# Mutating a minibinder against an HTH MerR-type protein

The target is a bacterial HTH MerR-type domain-containing protein.

Target sequence: MQIKQVVEKTGLSRDTIRFYEQQGLIAEPKRTENGYRQYDESVILHLNMINQAKDLGFTLKEIKQLVQLLYSRELTQTQMQRQLKIKREEINRKLSELENIRQQIDLALAGLCKYREQLKA

Starting binder sequence: GPNIATVTIEEDDDGDELTITVILNGELFTPPGNTDEDKELYVEWLIDYIQDELDNGDYSDSEAAELRDALRQLREFLRRIRARIAAKAQ

Here is the predicted structure of the unmutated complex.
Amino acid sequence: MQIKQVVEKTGLSRDTIRFYEQQGLIAEPKRTENGYRQYDESVILHLNMINQAKDLGFTLKEIKQLVQLLYSRELTQTQMQRQLKIKREEINRKLSELENIRQQIDLALAGLCKYREQLKA
Amino acid sequence: GPNIATVTIEEDDDGDELTITVILNGELFTPPGNTDEDKELYVEWLIDYIQDELDNGDYSDSEAAELRDALRQLREFLRRIRARIAAKAQ
Repeated sequence: MQIKQVVEKTGLSRDTIRFYEQQGLIAEPKRTENGYRQYDESVILHLNMINQAKDLGFTLKEIKQLVQLLYSRELTQTQMQRQLKIKREEINRKLSELENIRQQIDLALAGLCKYREQLKA
Repeated sequence: GPNIATVTIEEDDDGDELTITVILNGELFTPPGNTDEDKELYVEWLIDYIQDELDNGDYSDSEAAELRDALRQLREFLRRIRARIAAKAQ
């Protein structure tokens, strides 16, 4: 399929697809006799997997490591579960930090409320 | 000028995020990732992409000057993003 169809099916821009190709995140496409890029249908699957990993908070460097494991046939279901658990623990730490900030705001609001009570006639 | 290359570098009010947007021949080029490391990788690629266009393209003197100015701005962004990455490692 041509680059236009890949854009339509993945929602990714042409520059992003070319960037991913050069970074080795997707396979280099074959060329037609006229020099146009000819993408295999598997590229849609791989690009959608990259999109999903980004939506879960993986960086491109992390995604490159996962893709390297996939191409070496070393990416097992157990290894994917491990990577997702590591990301989940990172998210849990961020949630805890946000909860602490929210508690500090609640304390500040309580102080303002106490001051307002002292001003009542 | 022909305005074939426009680079916009922005830092938010708090200095927490440094962003770049590039328009080349009417097409938008913007990093697909949000981290400084993802932006570094993308801008390294984009510098090489524009350099190849400049070396192999049939551009007027005015157009080539715009591409060279875009490269200068991209290299400046790359210096800034690398400094941010280094600061976080400390």

Every structure and binding outcome described here is computed rather than measured.

## Around the target's Phe19

What happens when the binder has histidine in place of Leu28, on its third strand, and tyrosine in place of Leu41, on its first helix?

Prediction: This mutant is expected to be a far stronger binder and becomes the incumbent, the design on which mutations are tried. Leu41 rests against the target's Phe19. Tyr41 keeps that contact, reaches the target's Leu60 and Lys61, and hydrogen-bonds to its Gln23. The binder's Pro32 and Trp45 lose contact with the target's Tyr20 and Asp15, respectively. Position 28 only grazes the target's Asp15 either way, so tyrosine is the likelier cause, though this mutant cannot separate the two.

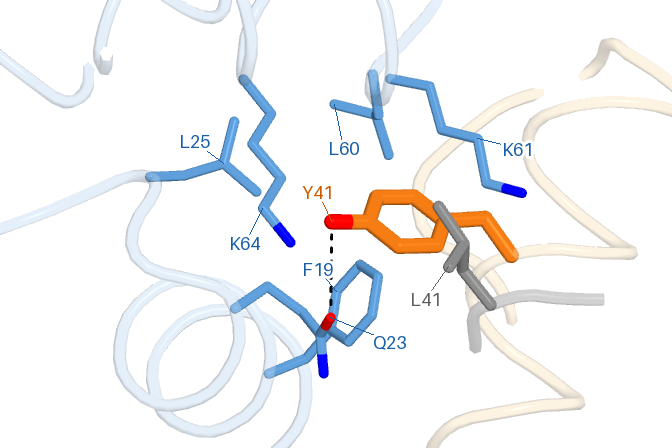
Tyrosine (orange) in place of Leu41 (gray), with target residues including Phe19, Gln23, Leu60 and Lys61 in blue. Throughout, dashed lines are the polar contacts of just the one model drawn; only those that persist from model to model count as bonds in the text.

How does the binder fare with leucine in place of Phe29, on the third strand, and arginine in place of Tyr42, on the first helix?

Prediction: A far weaker binder is expected, with no reliable bound arrangement. In the incumbent, Phe29 lies against the target's Asp15, while Tyr42 hydrogen-bonds to that aspartate and touches the target's Phe19. Losing either ring could be responsible.

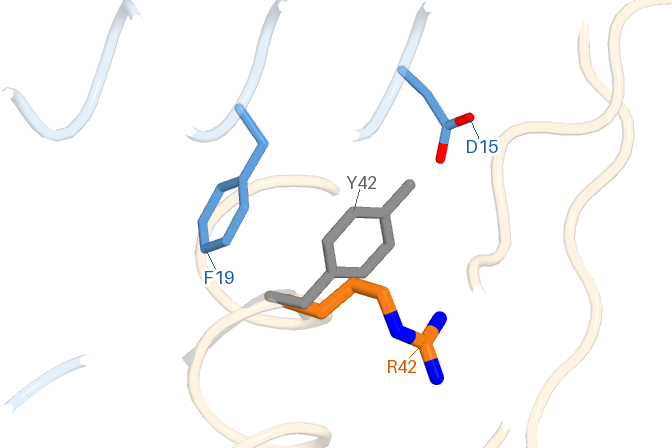
Arginine in place of Tyr42, overlaid on the incumbent's pose beside the target's Asp15 and Phe19.

What about glutamine in place of Glu27, on the third strand, with phenylalanine in place of Tyr41?

Prediction: The pair is expected to make a weaker binder. Neutral Gln27 gives up a salt bridge to the target's Arg18. Phe41 preserves the ring's packing but cannot hydrogen-bond to the target's Gln23. A new salt bridge from the binder's Glu40 to the target's Lys61 apparently fails to compensate.

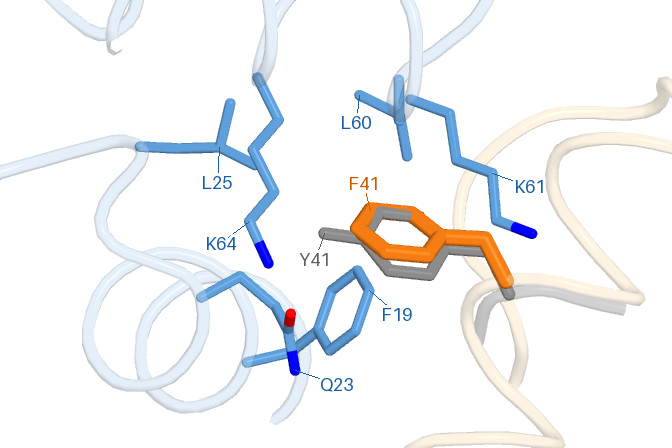
Phenylalanine in place of Tyr41, near the target's Phe19, Gln23, Leu60 and Lys61.

What does phenylalanine in place of Tyr42 do alone?

Prediction: It is expected to give a much weaker binder. The complex cannot be modelled confidently, although only a hydroxyl is removed. This suggests that the hydroxyl's hydrogen bond to the target's Asp15 is an anchor.

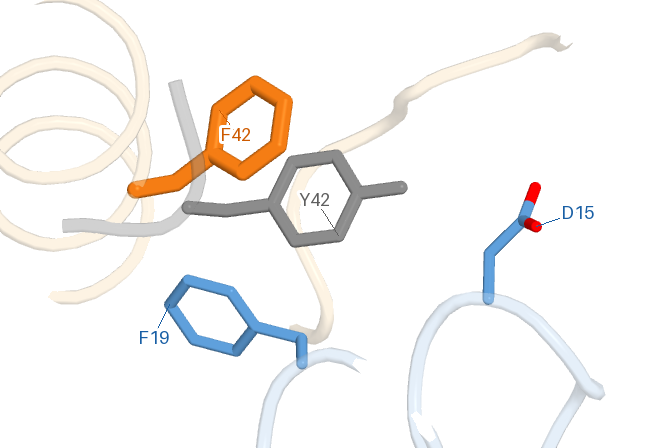
Phenylalanine in place of Tyr42, with the target's Asp15 and Phe19.

## Near the target's Leu60, Arg18 and Asp15

What follows from glutamine in place of Pro32, in a loop, and phenylalanine in place of Asp38, on the first helix?

Prediction: The mutant is expected to be a far weaker binder, and its placement is uncertain. Pro32 fits against the target's Thr16 and Phe19, while Asp38 accepts a hydrogen bond from the target's backbone at Leu60. Glutamine lacks proline's rigidity and phenylalanine cannot accept that bond, so either mutation may contribute.

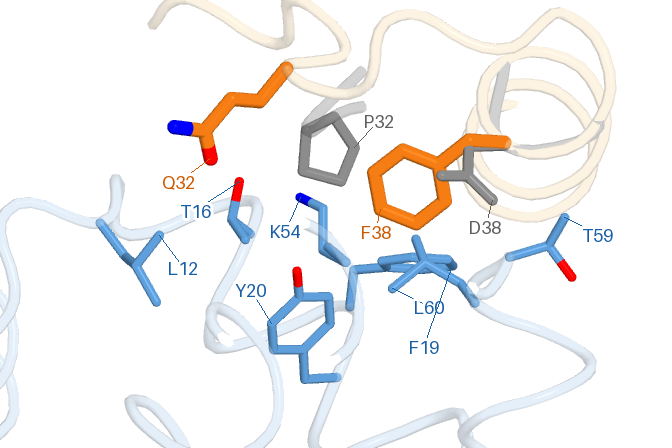
Glutamine in place of Pro32 and phenylalanine in place of Asp38, overlaid on the incumbent's pose near the target's Thr16, Phe19 and Leu60.

What is the effect of alanine in place of Tyr49, farther along that helix?

Prediction: A much weaker binder is expected, without a dependable pose. Tyr49 hydrogen-bonds to the target's Arg18, and alanine has neither the reach nor the polar group to do so, which probably explains the loss.

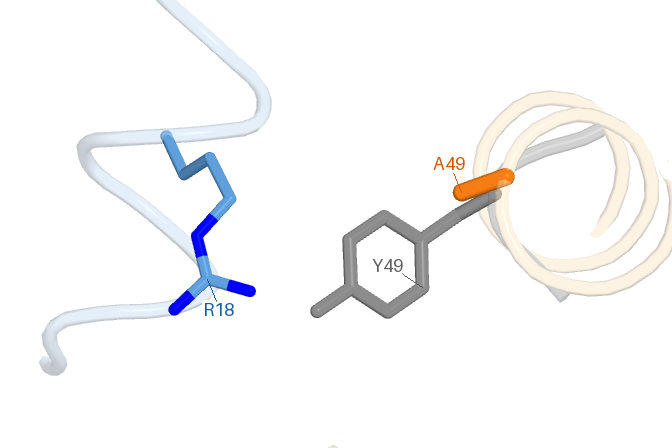
Alanine in place of Tyr49, overlaid on the incumbent's pose beside the target's Arg18.

How does the first helix respond to proline in place of Glu37 together with phenylalanine in place of Tyr42?

Prediction: This mutant is expected to be a far weaker binder, with no convincing fit. Glu37 only brushes the target's Thr59. Proline might disturb the helix, but removing the Tyr42 hydroxyl already produces a large loss alone.

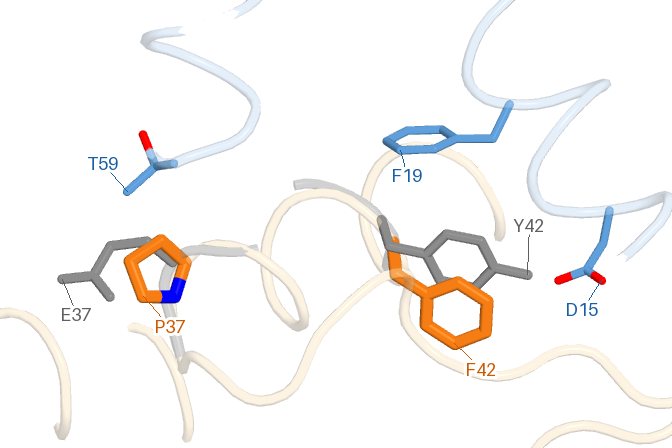
Proline in place of Glu37 and phenylalanine in place of Tyr42, overlaid on the incumbent's pose near the target's Asp15, Phe19 and Thr59.

What happens with aspartate in place of His28?

Prediction: The expected result is a far weaker binder that cannot be placed reliably. His28 scarcely meets the target's Asp15, so lost contacts explain little. Repulsion between the two aspartates is one possibility.

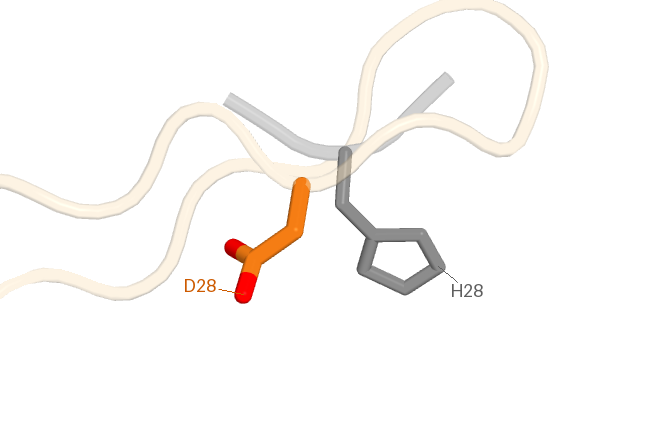
Aspartate in place of His28, with no target residue close enough to draw.

## The binder's loops

What does asparagine in place of Thr35 do, just before the first helix?

Prediction: It is expected to give a stronger binder, which becomes the incumbent. Thr35 has no steady target contact, and Asn35 just skims the target's Thr59. Asparagine may suit the turn into the helix, but the contacts do not explain the gain.

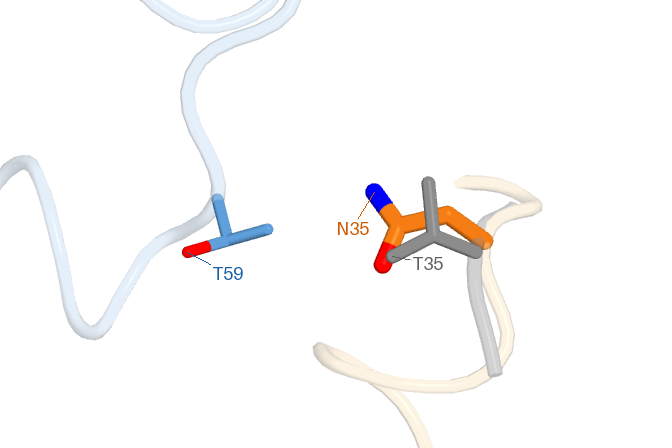
Asparagine in place of Thr35, beside the target's Thr59.

And serine in place of Asp12, in another loop?

Prediction: This mutant is expected to bind about as well as the incumbent and is not kept. Neither side chain consistently touches the target, so this charge seems dispensable.

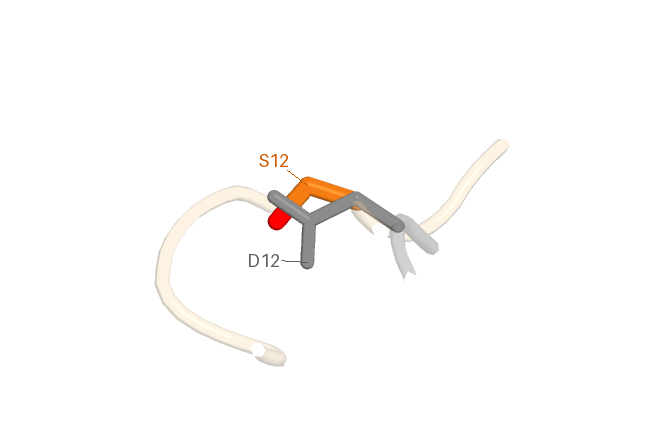
Serine in place of Asp12, with no target residue within drawing range.

## Along the binder's first helix

What results from phenylalanine in place of both Tyr41 and Tyr42?

Prediction: A far weaker binder is expected. Both rings keep their packing, including against the target's Phe19, but the hydrogen bonds to its Gln23 and Asp15 disappear. Aromatic packing apparently cannot substitute for those bonds.

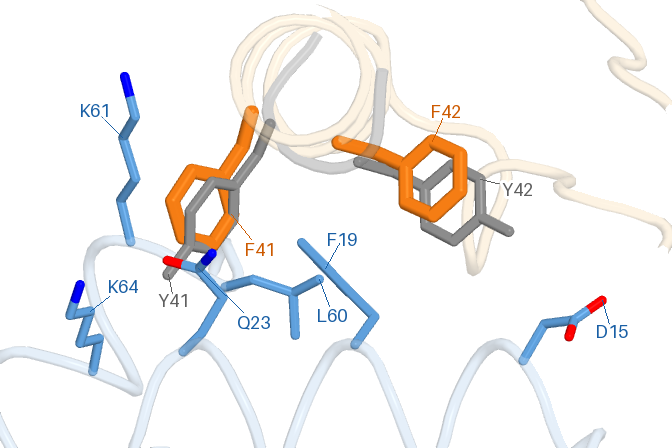
Phenylalanine in place of Tyr41 and Tyr42, near the target's Asp15, Phe19 and Gln23.

How does isoleucine in place of Asp38 fare?

Prediction: It is expected to make a much weaker binder, with no trustworthy pose. Isoleucine's hydrocarbon side chain cannot accept the backbone hydrogen bond from the target's Leu60. This single mutation suggests that Asp38 matters independently of the binder's Pro32.

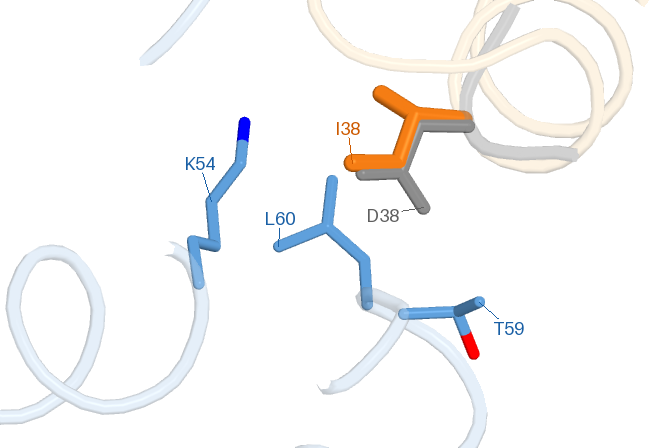
Isoleucine in place of Asp38, overlaid on the incumbent's pose near the target's Lys54, Thr59 and Leu60.

What about proline in place of Tyr41?

Prediction: The mutant is expected to be a weaker binder. Pro41 touches the target's Phe19 but misses its Gln23, Leu60 and Lys61. Elsewhere, the binder loses Glu37's packing against the target's Thr59, Glu44's salt bridge to the target's Lys61, and Trp45's hydrogen bond to the target's Gln22. Although Trp45 regains contact with the target's Asp15, the helix seems less well seated.

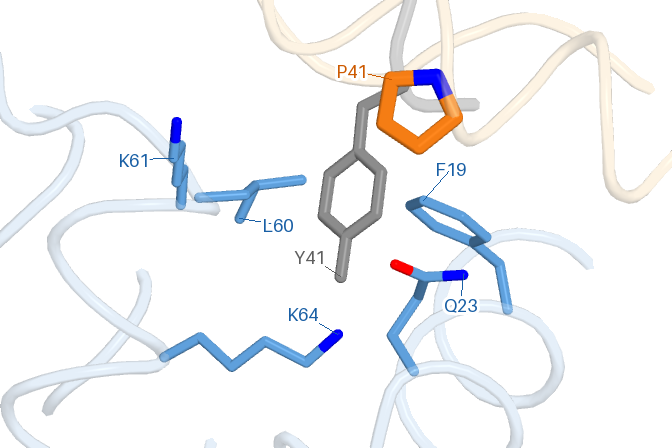
Proline in place of Tyr41, near the target's Phe19, Gln23, Leu60 and Lys61.

What comes of tyrosine in place of the strand's Phe29 with leucine in place of the helix's Trp45?

Prediction: Together they are expected to yield a far weaker binder, whose position is unresolved. Trp45 spans the target's Arg18, Phe19 and Gln22, and leucine offers less surface and no side-chain hydrogen bond. Tyr29 also adds a hydroxyl to a ring that contacts the target's Asp15, so the cause remains ambiguous.

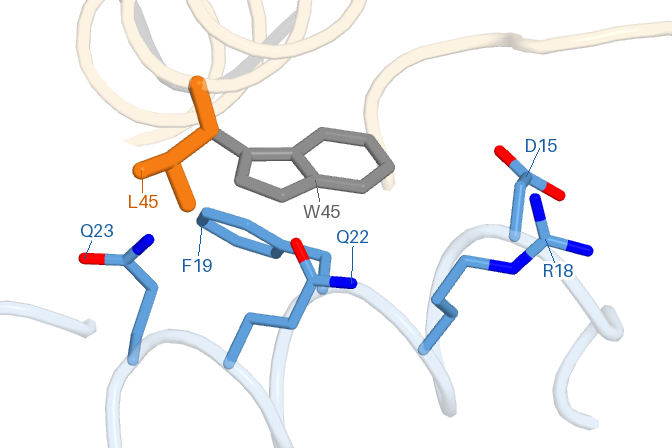
Leucine in place of Trp45, overlaid on the incumbent's pose near the target's Arg18, Phe19 and Gln22.

## The periphery and centre of the interface

What does tyrosine in place of Phe77 do on the binder's second helix?

Prediction: An about equally strong binder is expected, and the incumbent stays. Neither ring makes steady contact with the target, presumably leaving the added hydroxyl little to contribute.

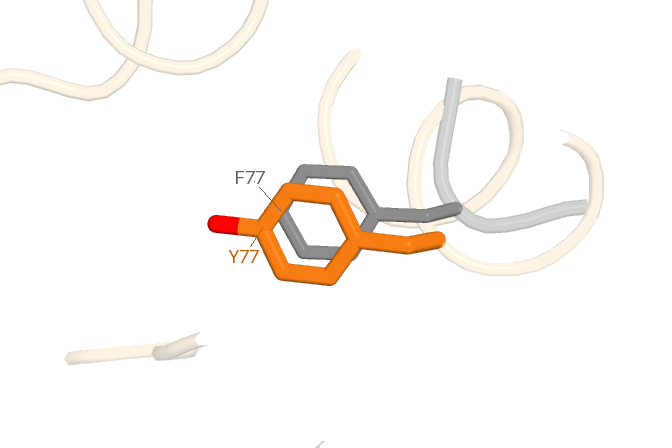
Tyrosine in place of Phe77, with no target residue near enough to show.

How does the third strand respond to lysine in place of His28?

Prediction: Expected binding is essentially unchanged, and histidine is retained. Lysine, like histidine, only grazes the target's Asp15. Given the aspartate result, this position appears to tolerate positive charge but not negative.

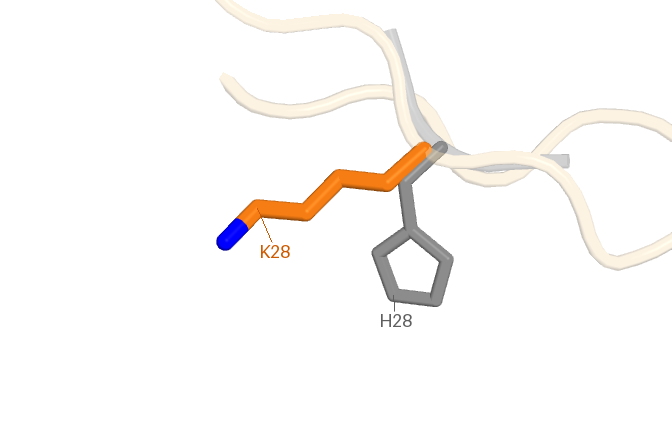
Lysine in place of His28, with no target residue close enough to appear.

What happens with glutamate in place of Tyr41?

Prediction: This mutant is expected to be a far weaker binder. Glu41 forms a salt bridge with the target's Lys64 but surrenders tyrosine's packing and hydrogen bond. The binder's Glu37, Glu44 and Trp45 lose the same contacts as with proline. A charged side chain probably suits the hydrophobic surface of the target's Phe19 and Leu60 poorly.

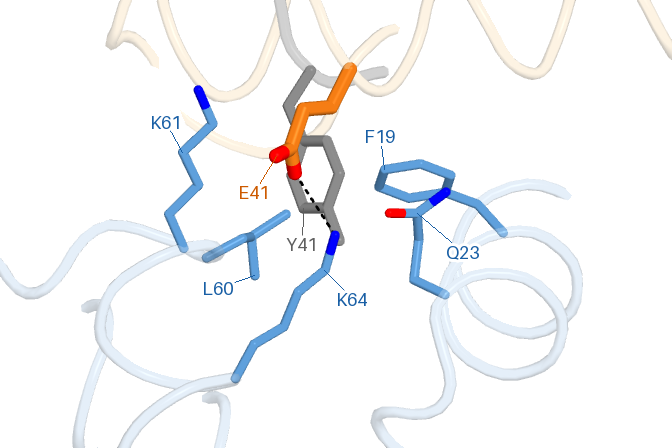
Glutamate in place of Tyr41, near the target's Phe19, Gln23, Leu60 and Lys64.

## The whole interface

The best design carries His28, Asn35 and Tyr41, and is expected to be a far stronger binder than the starting design, with a confidently modelled interface.

Final sequence: GPNIATVTIEEDDDGDELTITVILNGEHFTPPGNNDEDKEYYVEWLIDYIQDELDNGDYSDSEAAELRDALRQLREFLRRIRARIAAKAQ

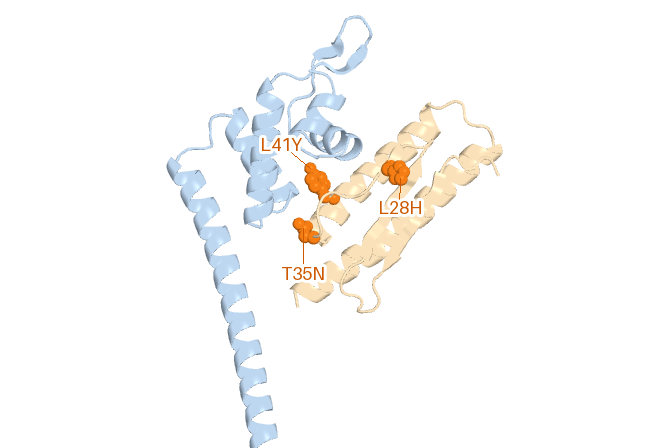
The final complex, with the target pale blue, the binder pale orange and side chains that differ from the start as orange spheres.

The predictions favor a binder helix that surrounds the target's Phe19 with aromatic side chains that also form hydrogen bonds. The binder's Tyr41 bonds to the target's Gln23, and Tyr42 to the target's Asp15. On either side, Asp38 supplies a small acceptor for the target's Leu60 backbone, and Tyr49 a long polar side chain for the target's Arg18. Asparagine is preferred to threonine at binder position 35.

The binder's Glu27, Phe29, Pro32 and Trp45 also look worth keeping, though each is changed only alongside another mutation. The substitutions tried at positions 12 and 77 make little difference. The predictions disfavor removing the interface tyrosines' hydroxyls, putting a hydrophobic residue at 38 or aspartate at 28, and trading the ring at 41 for proline or glutamate, even when a new salt bridge results.